# Mutating a minibinder against a Saprospirales CBS domain-containing protein

Target, a CBS domain-containing protein from Saprospirales (possibly one domain of it): MKTKLPVSGIMTRRMASVQPEDNLECVRQIFERHGFHHIPVVRSGKLSGIVSYTDYLRIIHEYFSNLESKPASEKLLQTLTVEDMMTENPVCLKPEDTVETALRVFRENQFHALPVTDVQGKLLGILTTYDVMKVFEDTMAPEHSYSE

Starting minibinder, 73 residues: SFKPKIKTIEDLHTAFILALEAMLRGDIEGAREIYKQIANNKNLSEEEIKEFFDQFGITLEQFERLAERFLNQ

The predicted pose of the binder on its target:
């Protein structure tokens, strides 16, 4: 049906990004302000890594369970860098890869998001499992006119 | 037909992707069966399952109805 759809046709193009040298306070603000579940890490336009909300929460839980004050946890967020926690050299898709290929990669690696890069390593977008689900939303009418 | 065992969040992720793969290839009945397995799962709490799907802003029933509509087009 839509097995040949390229990832570039459905990927998220507008996204916040961080640099490896940014502190985790920057990461927290992006997750809290925008509701993203993944943040690409970019240096000079090229992808360096990815930060997932799940990995961020795991790190925060580990450090905050040993710090019992809010000022200490806020200081830690200003001290730790993105490079300290990011997934380095993430698996990436090419813009011409199919959604079918992307789903296989998601399943085989337990990924929820994959960066999409050109041959130069420039970040073009991020494909998420939510983006794939939105393909099927094209059939939804405003009043839920599906027959039963 | 395939019926994934869902004991962990990782199993839930795998099942969800398998359902999306089935929908992508037009196997709506296969996708529906997988979503029924997710909905009837007893190994994960309702809260864990709800949190997993909340990130997509859609209920399992809505996903099943979308799949049925895809078949009818």
């Amino acid at each position: 049906m839509k097995t040949k759809l390229p990832v570039s046709g459905i990927m998220t193009r507008r996204m916040a990004s961080v640099q490896p040298e940014d502190n985790l306070e920057c990461v927290r603000q992006i997750f809290e302000r925008h509701g993203f579940h993944h943040i690409p890490v970019v240096r000079s336009g090229k992808l360096s890594g990815i930060v997932s909300y799940t990995d961020y929460l795991r790190i925060i839980h580990e450090y905050f369970s040993n710090l019992e004050s809010k000022p200490a946890s806020e200081k830690l967020l200003q001290t730790l860098t993105v490079e300290d926690m990011m997934t380095e050299n993430p698996v990436c898709l090419k813009p011409e890869d199919t959604v079918e290929t992307a789903l296989r990669v998601f399943r085989e690696n337990q990924f929820h998001a994959l960066p999409v890069t050109d041959v130069q390593g420039k970040l073009l977008g991020i494909l998420t499992t939510y983006d794939v689900m939105k393909v099927f939303e094209d059939t939804m009418a405003p009043e839920h006119s599906y027959s039963e | 037909s395939f019926k994934p065992k869902i004991k962990t969040i990782e199993d839930l992720h795998t099942a969800f992707i398998l359902a999306l793969e089935a929908m992508l290839r037009g196997d709506i009945e296969g996708a529906r069966e997988i979503y029924k397995q997710i909905a009837n799962n007893k190994n994960l709490s309702e809260e864990e399952i709800k949190e997993f799907f909340d990130q997509f802003g859609i209920t399992l029933e809505q996903f099943e109805r979308l799949a049925e509509r895809f078949l009818n087009q």

The site is largely helical. Binder helix 1 lies across the target's hydrophobic Leu103, Phe106, Val132, Met133 and Phe136, with target Glu100, Arg107 and Gln110 nearby. Binder helices 3 and 4 add further contacts.

All structures and binding effects here are predicted by computation, not measured in a laboratory. Each step makes one mutation in the reference, the best design up to that point, and only an improvement is carried forward.

## 1. p.Lys5Met

Binder Lys5 sits in a loop with no lasting target contact. The modelled interface is essentially unchanged by the mutation. Methionine finds no partner either, and losing the contact between binder Leu66 and target Met140 has no evident cost.

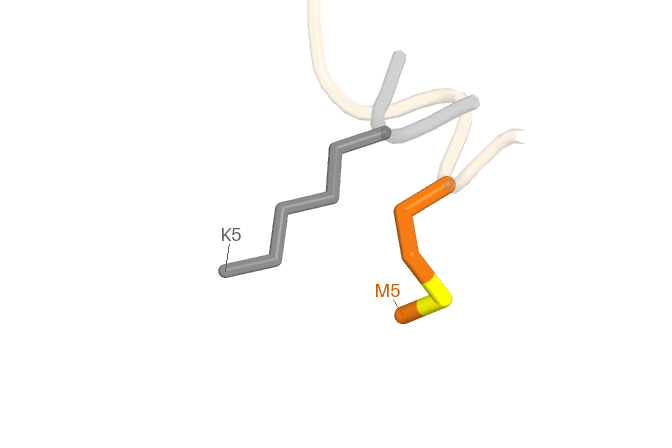
The p.Lys5Met site, with no target residue close enough to draw; close-ups show old side chains gray, new ones orange and target residues blue. Only one of the repeated predictions is pictured each time, with dashes for its possible hydrogen bonds; the discussion ignores those that don't recur across predictions.

## 2. p.Glu21Tyr

Glu21, in binder helix 1, touches target Leu103 and forms a salt bridge with target Arg107. Tyrosine is predicted to weaken binding greatly. It keeps the Leu103 contact and hydrogen-bonds to target Glu100, but this apparently cannot replace the charge pair.

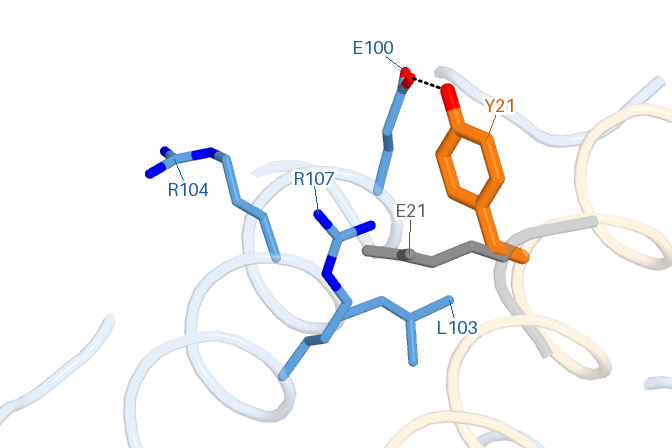
p.Glu21Tyr with target Glu100, Leu103, Arg104 and Arg107.

## 3. p.Ile17Leu

Binder Ile17, in helix 1, nestles among target Leu103, Phe106, Arg107 and Thr129. The leucine variant is a far poorer predicted binder. It loses Leu103, though the backbone of binder Gln55 gains a hydrogen bond to target His37. The two side chains are isomers, so the position of the branch probably governs the fit.

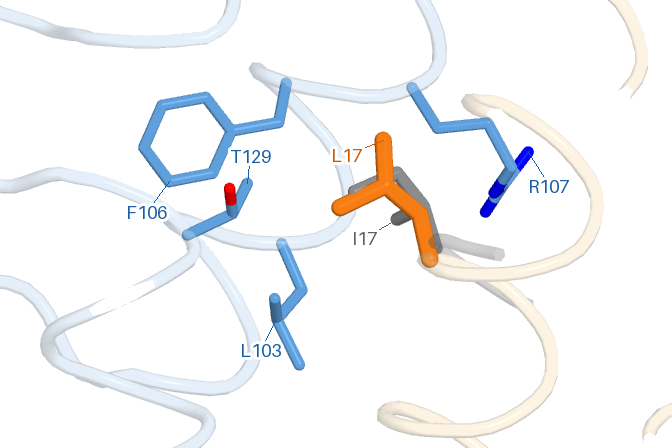
p.Ile17Leu with target Leu103, Phe106, Arg107 and Thr129.

## 4. p.Glu10Leu

Binder Glu10 rests against target Gln110 from helix 1. With leucine, the modelled interface deteriorates. The contact survives, leaving no clear explanation, although a polar side chain may better suit the neighbouring amide.

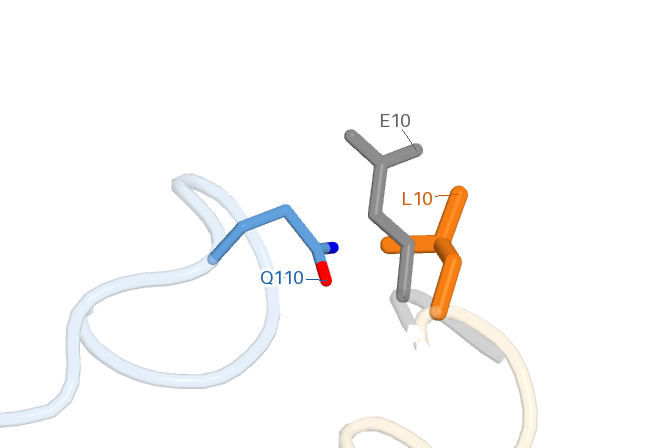
p.Glu10Leu with target Gln110.

## 5. p.Leu66Val

Leu66, in binder helix 4, contacts target Met140. Valine is predicted to strengthen binding, and this design becomes the reference. Val66 meets target Met133, Phe136 and Glu137 instead, while binder Phe16 replaces binder Phe56 against target Thr129. A side chain branched at its β-carbon may seat helix 4 more snugly.

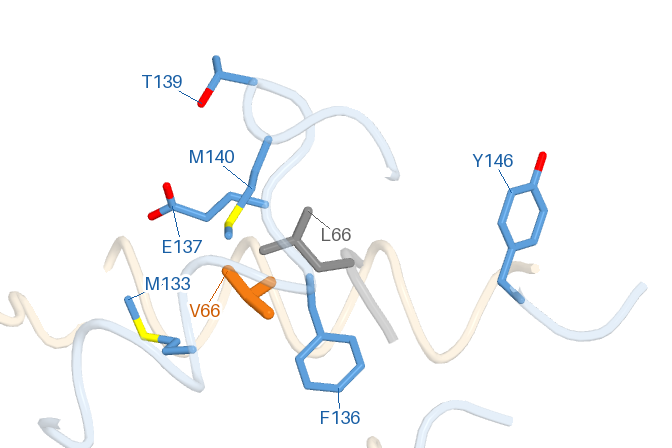
p.Leu66Val with target Met133, Phe136, Glu137 and Met140.

## 6. p.Phe63Ile

Binder Phe63, also in helix 4, leans on target Met133. The isoleucine variant is inferior by the score. Ile63 only grazes Met133, and binder Val66 loses target Phe136. Binder Phe16 and Gln62 pick up Met133, but seemingly cannot make up for the ring, a good partner for methionine sulfur.

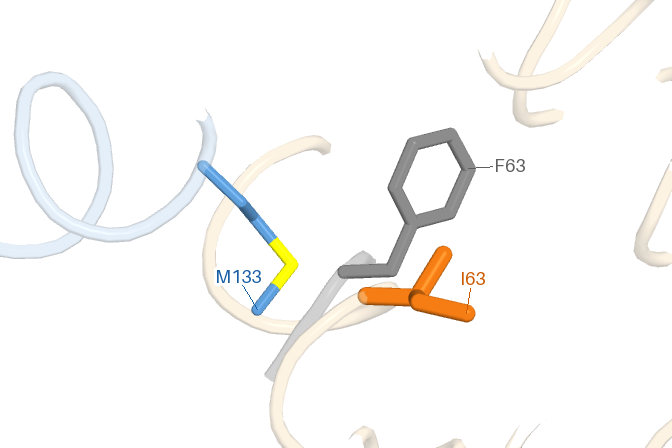
p.Phe63Ile with target Met133.

## 7. p.Leu20Val

From helix 1, binder Leu20 reaches target Leu103, Val132 and Met133. Valine is expected to hurt badly. No reliable binding arrangement emerges, so its contacts are unknown. It is probably too short to fill this hydrophobic patch.

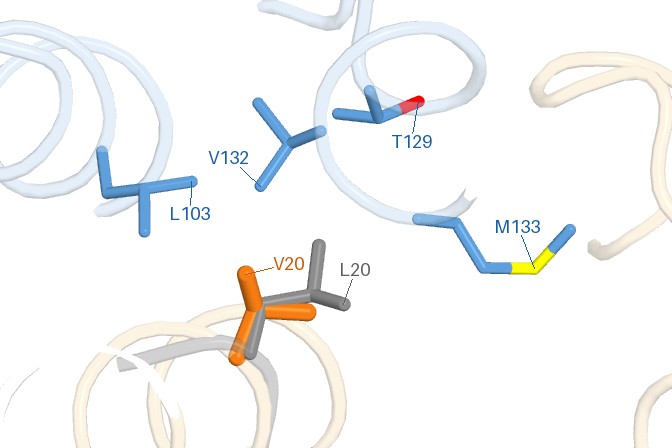
p.Leu20Val laid onto the earlier design's pose, with target Leu103, Thr129, Val132 and Met133.

## 8. p.Glu21Leu

Binder Glu21 lies against target Leu103 and Arg107, pairing with the arginine's charge. Leucine makes a poorer predicted binder. It touches target Glu100 and Leu103, and binder Arg25 gains a salt bridge to Glu100. Both replacements at position 21 give up the Arg107 salt bridge, the likely shared cause.

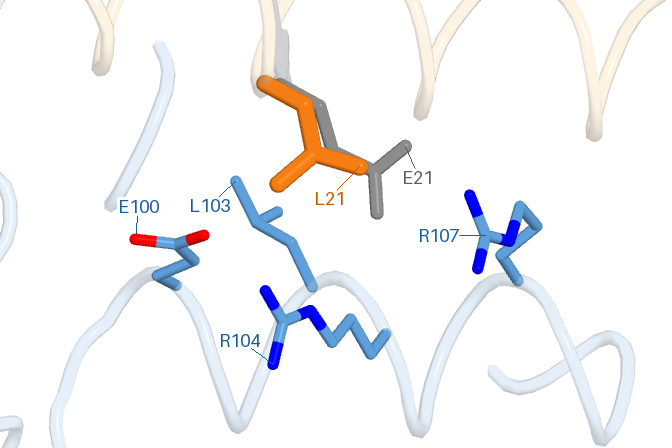
p.Glu21Leu with target Glu100, Leu103, Arg104 and Arg107.

## 9. p.Asp54Glu

Binder Asp54, in helix 3, hydrogen-bonds through its backbone to target His37. Glutamate leaves predicted binding about the same. The bond persists, as expected for one that needs no side-chain atom.

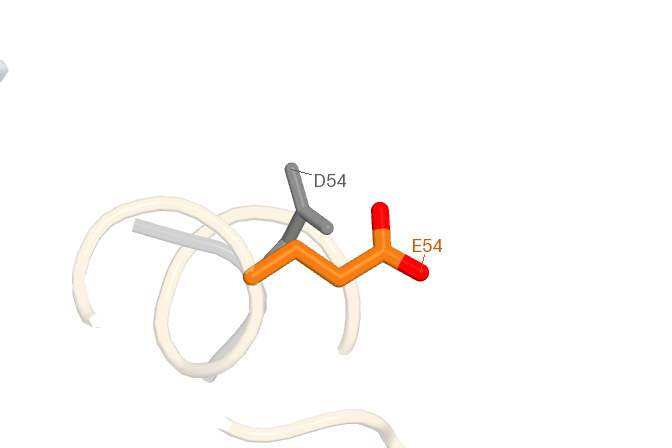
The p.Asp54Glu site, with no target residue close enough to draw.

## 10. p.Phe63Leu

Leucine replaces the ring of binder Phe63, which contacts target Met133. The modelled interface deteriorates. Like isoleucine, leucine hardly reaches the methionine, suggesting that hydrophobicity is insufficient without the ring's size or shape.

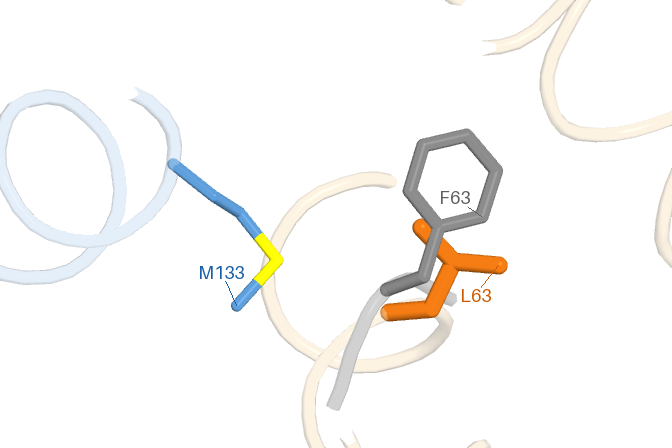
p.Phe63Leu with target Met133.

## 11. p.Leu20Asn

Asparagine takes the place of binder Leu20 among target Leu103, Val132 and Met133. The variant is far inferior by the score, and its placement on the target is uncertain. An amide poorly suits these nonpolar neighbours. Together with valine, it suggests a need for both reach and hydrophobicity.

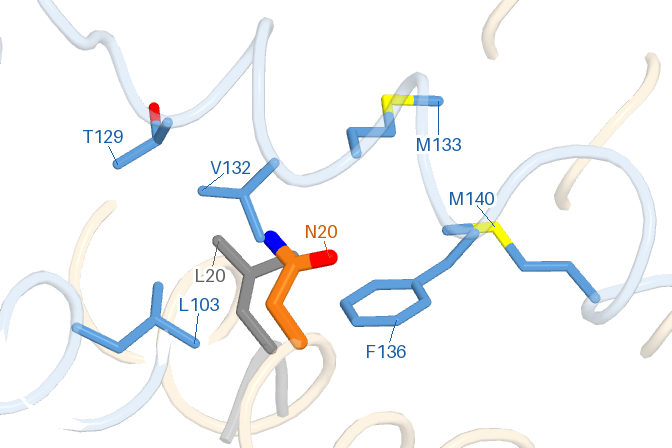
p.Leu20Asn with target Leu103, Val132 and Met133.

## 12. p.Leu18Asp

Binder Leu18, in helix 1, lies along target Arg107. Aspartate is predicted to weaken binding sharply. It does form a salt bridge with Arg107, while binder Phe63 loses target Met133. Nonpolar cover for the arginine may be worth more than a second acid beside binder Glu21, and aspartate also tends to destabilize helices.

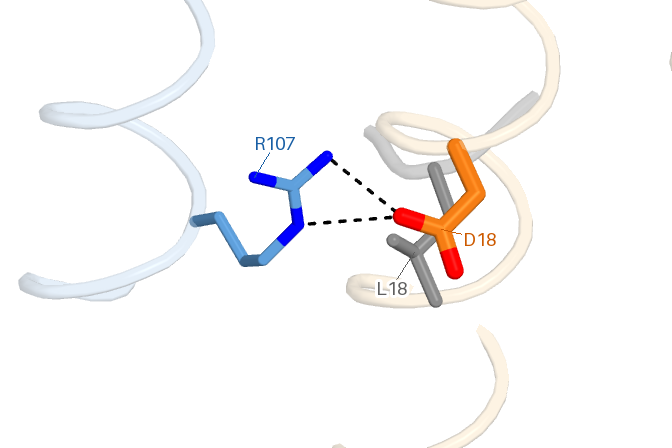
p.Leu18Asp with target Arg107.

## 13. p.Leu24Ala

Binder Leu24, in helix 1, touches target Lys2, Thr3, Val99, Glu100 and Phe136, and shares a backbone hydrogen bond with Lys2. Alanine is expected to hurt. It bonds to the backbones of both Lys2 and Thr3 but packs only against Thr3, and binder Val66 loses target Met133. The missing hydrophobic bulk probably outweighs the added bond.

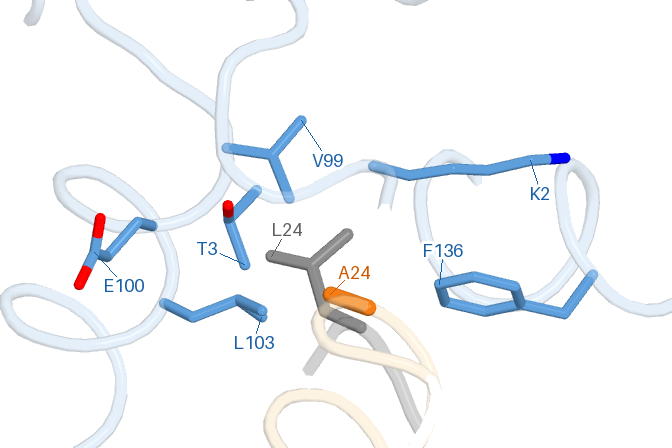
p.Leu24Ala with target Lys2, Thr3, Val99, Glu100 and Phe136.

## 14. p.Phe52Tyr

Binder Phe52, in helix 3, just brushes target His112. Tyrosine is expected neither to help nor to hurt. It contacts His112 more fully, and binder His13 trades a hydrogen bond to target Gln110 for one to the backbone of target Phe106. These shifts may cancel out.

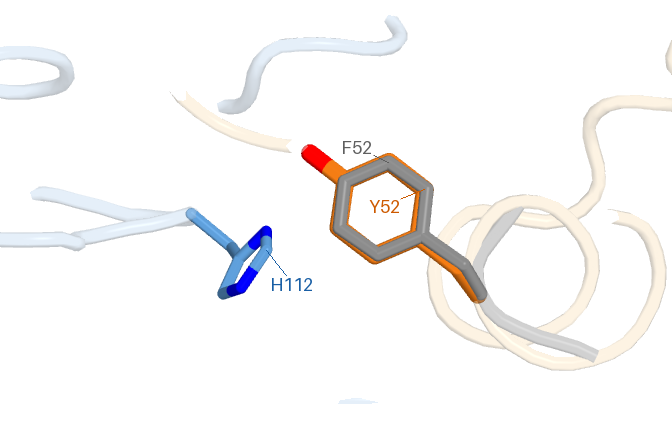
p.Phe52Tyr with target His112.

## 15. p.Phe56Asp

In the reference, Phe56 of binder helix 3 rests on target His112. With aspartate the modelled interface improves, and the mutation joins p.Leu66Val in the new reference. Asp56 keeps that contact and hydrogen-bonds to target His112 and Thr129, while binder Gln55 also reaches His112. The carboxylate likely satisfies polar groups that a phenyl ring cannot.

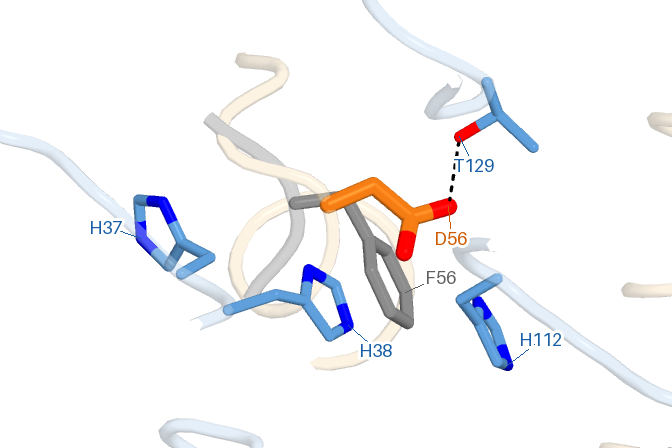
p.Phe56Asp with target His37, His38, His112 and Thr129.

## 16. p.Ile58Asp

Binder Ile58, in a loop, touches target Tyr130 and Met133. Aspartate makes a comparable predicted binder. It holds no lasting target contact and several contacts elsewhere disappear, although binder Gln62 picks up Tyr130. The contacts do not explain this tolerance.

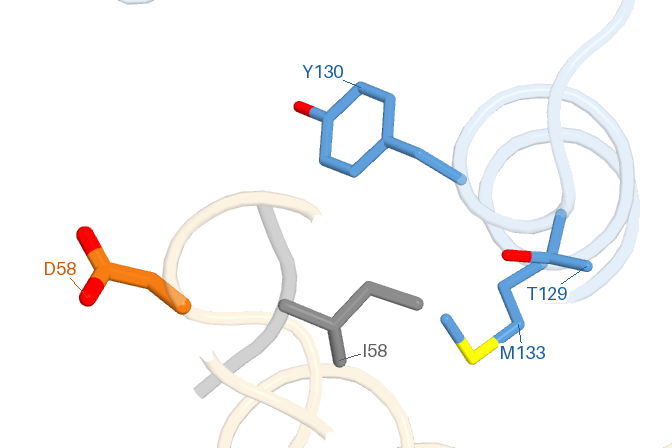
p.Ile58Asp with target Thr129, Tyr130 and Met133.

## 17. p.Met23Ile

Binder Met23, in helix 1, meets target Phe136. The isoleucine variant is level by the score. It retains Phe136, which binder Leu20 now also touches, while binder Leu24 lets go of target Lys2. Either hydrophobic side chain seems adequate beside the ring.

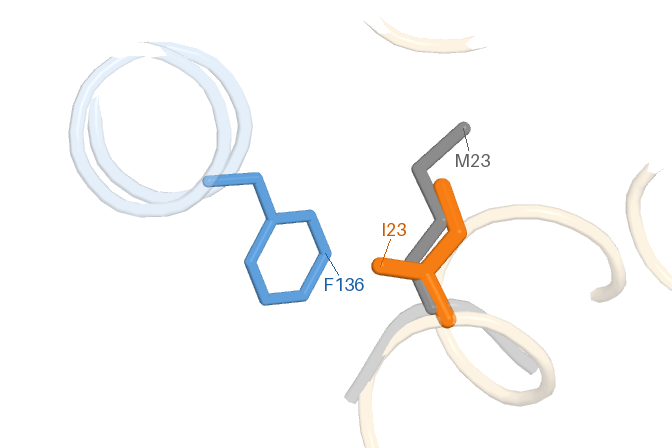
p.Met23Ile with target Phe136.

## 18. p.Arg69Ile

Arg69, in binder helix 4, hydrogen-bonds to the backbone of target Glu137. Predicted binding hardly changes with isoleucine. Ile69 lies against target Met140 instead, so a hydrophobic contact may offset the lost bond.

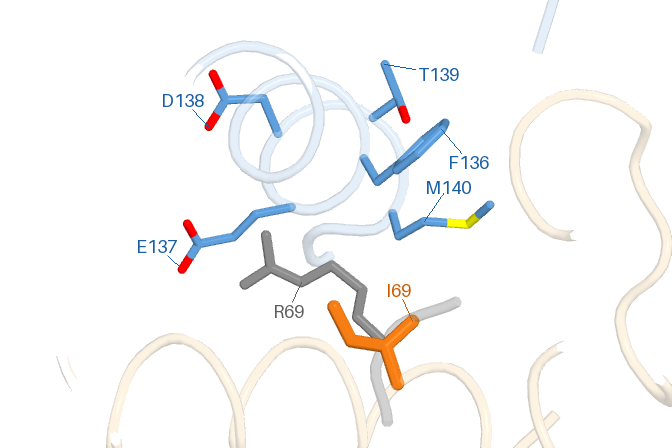
p.Arg69Ile with target Phe136, Glu137, Thr139 and Met140.

## 19. p.Val66Ile

Binder Val66 contacts target Met133, Phe136 and Glu137. With isoleucine the modelled interface holds steady, and the reference stays. Ile66 keeps the same partners, consistent with β-branching mattering more here than small size.

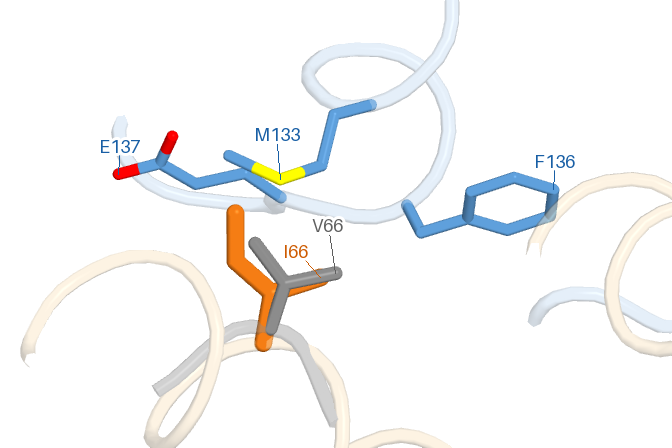
p.Val66Ile with target Met133, Phe136 and Glu137.

## The final design

The best design carries p.Leu66Val and p.Phe56Asp. It is a far better predicted binder than the start, and its interface is modelled with confidence.

Final sequence: SFKPKIKTIEDLHTAFILALEAMLRGDIEGAREIYKQIANNKNLSEEEIKEFFDQDGITLEQFERVAERFLNQ

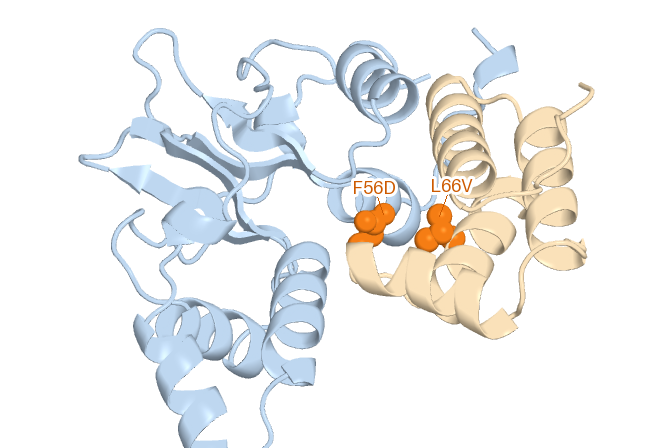
The final complex, with the target pale blue, the binder pale orange and the side chains changed by p.Phe56Asp and p.Leu66Val as orange spheres.

## What this target wants from a binder

The predictions favor a closely fitted hydrophobic face on binder helix 1. Ile17 sits against target Leu103 and Phe106, Leu20 against target Leu103, Val132 and Met133, and Leu24 against target Val99 and Phe136. Target Arg107 is best served by nonpolar Leu18 together with acidic Glu21, and binder Glu10 is preferred to leucine beside target Gln110.

Beyond helix 1, they favor aspartate at binder position 56 to hydrogen-bond with target His112 and Thr129, phenylalanine at 63 against target Met133, and valine or isoleucine at 66. Binder positions 5, 23, 52, 54, 58 and 69 each tolerate the one substitution tried.

The predictions argue against shortening binder Leu20 or Leu24, making position 20 polar, swapping Ile17 for leucine, removing the charge at 21, putting aspartate at 18, or trading the ring at 63 for an aliphatic side chain. A new hydrogen bond or salt bridge does not by itself promise stronger predicted binding when it displaces a well-matched contact.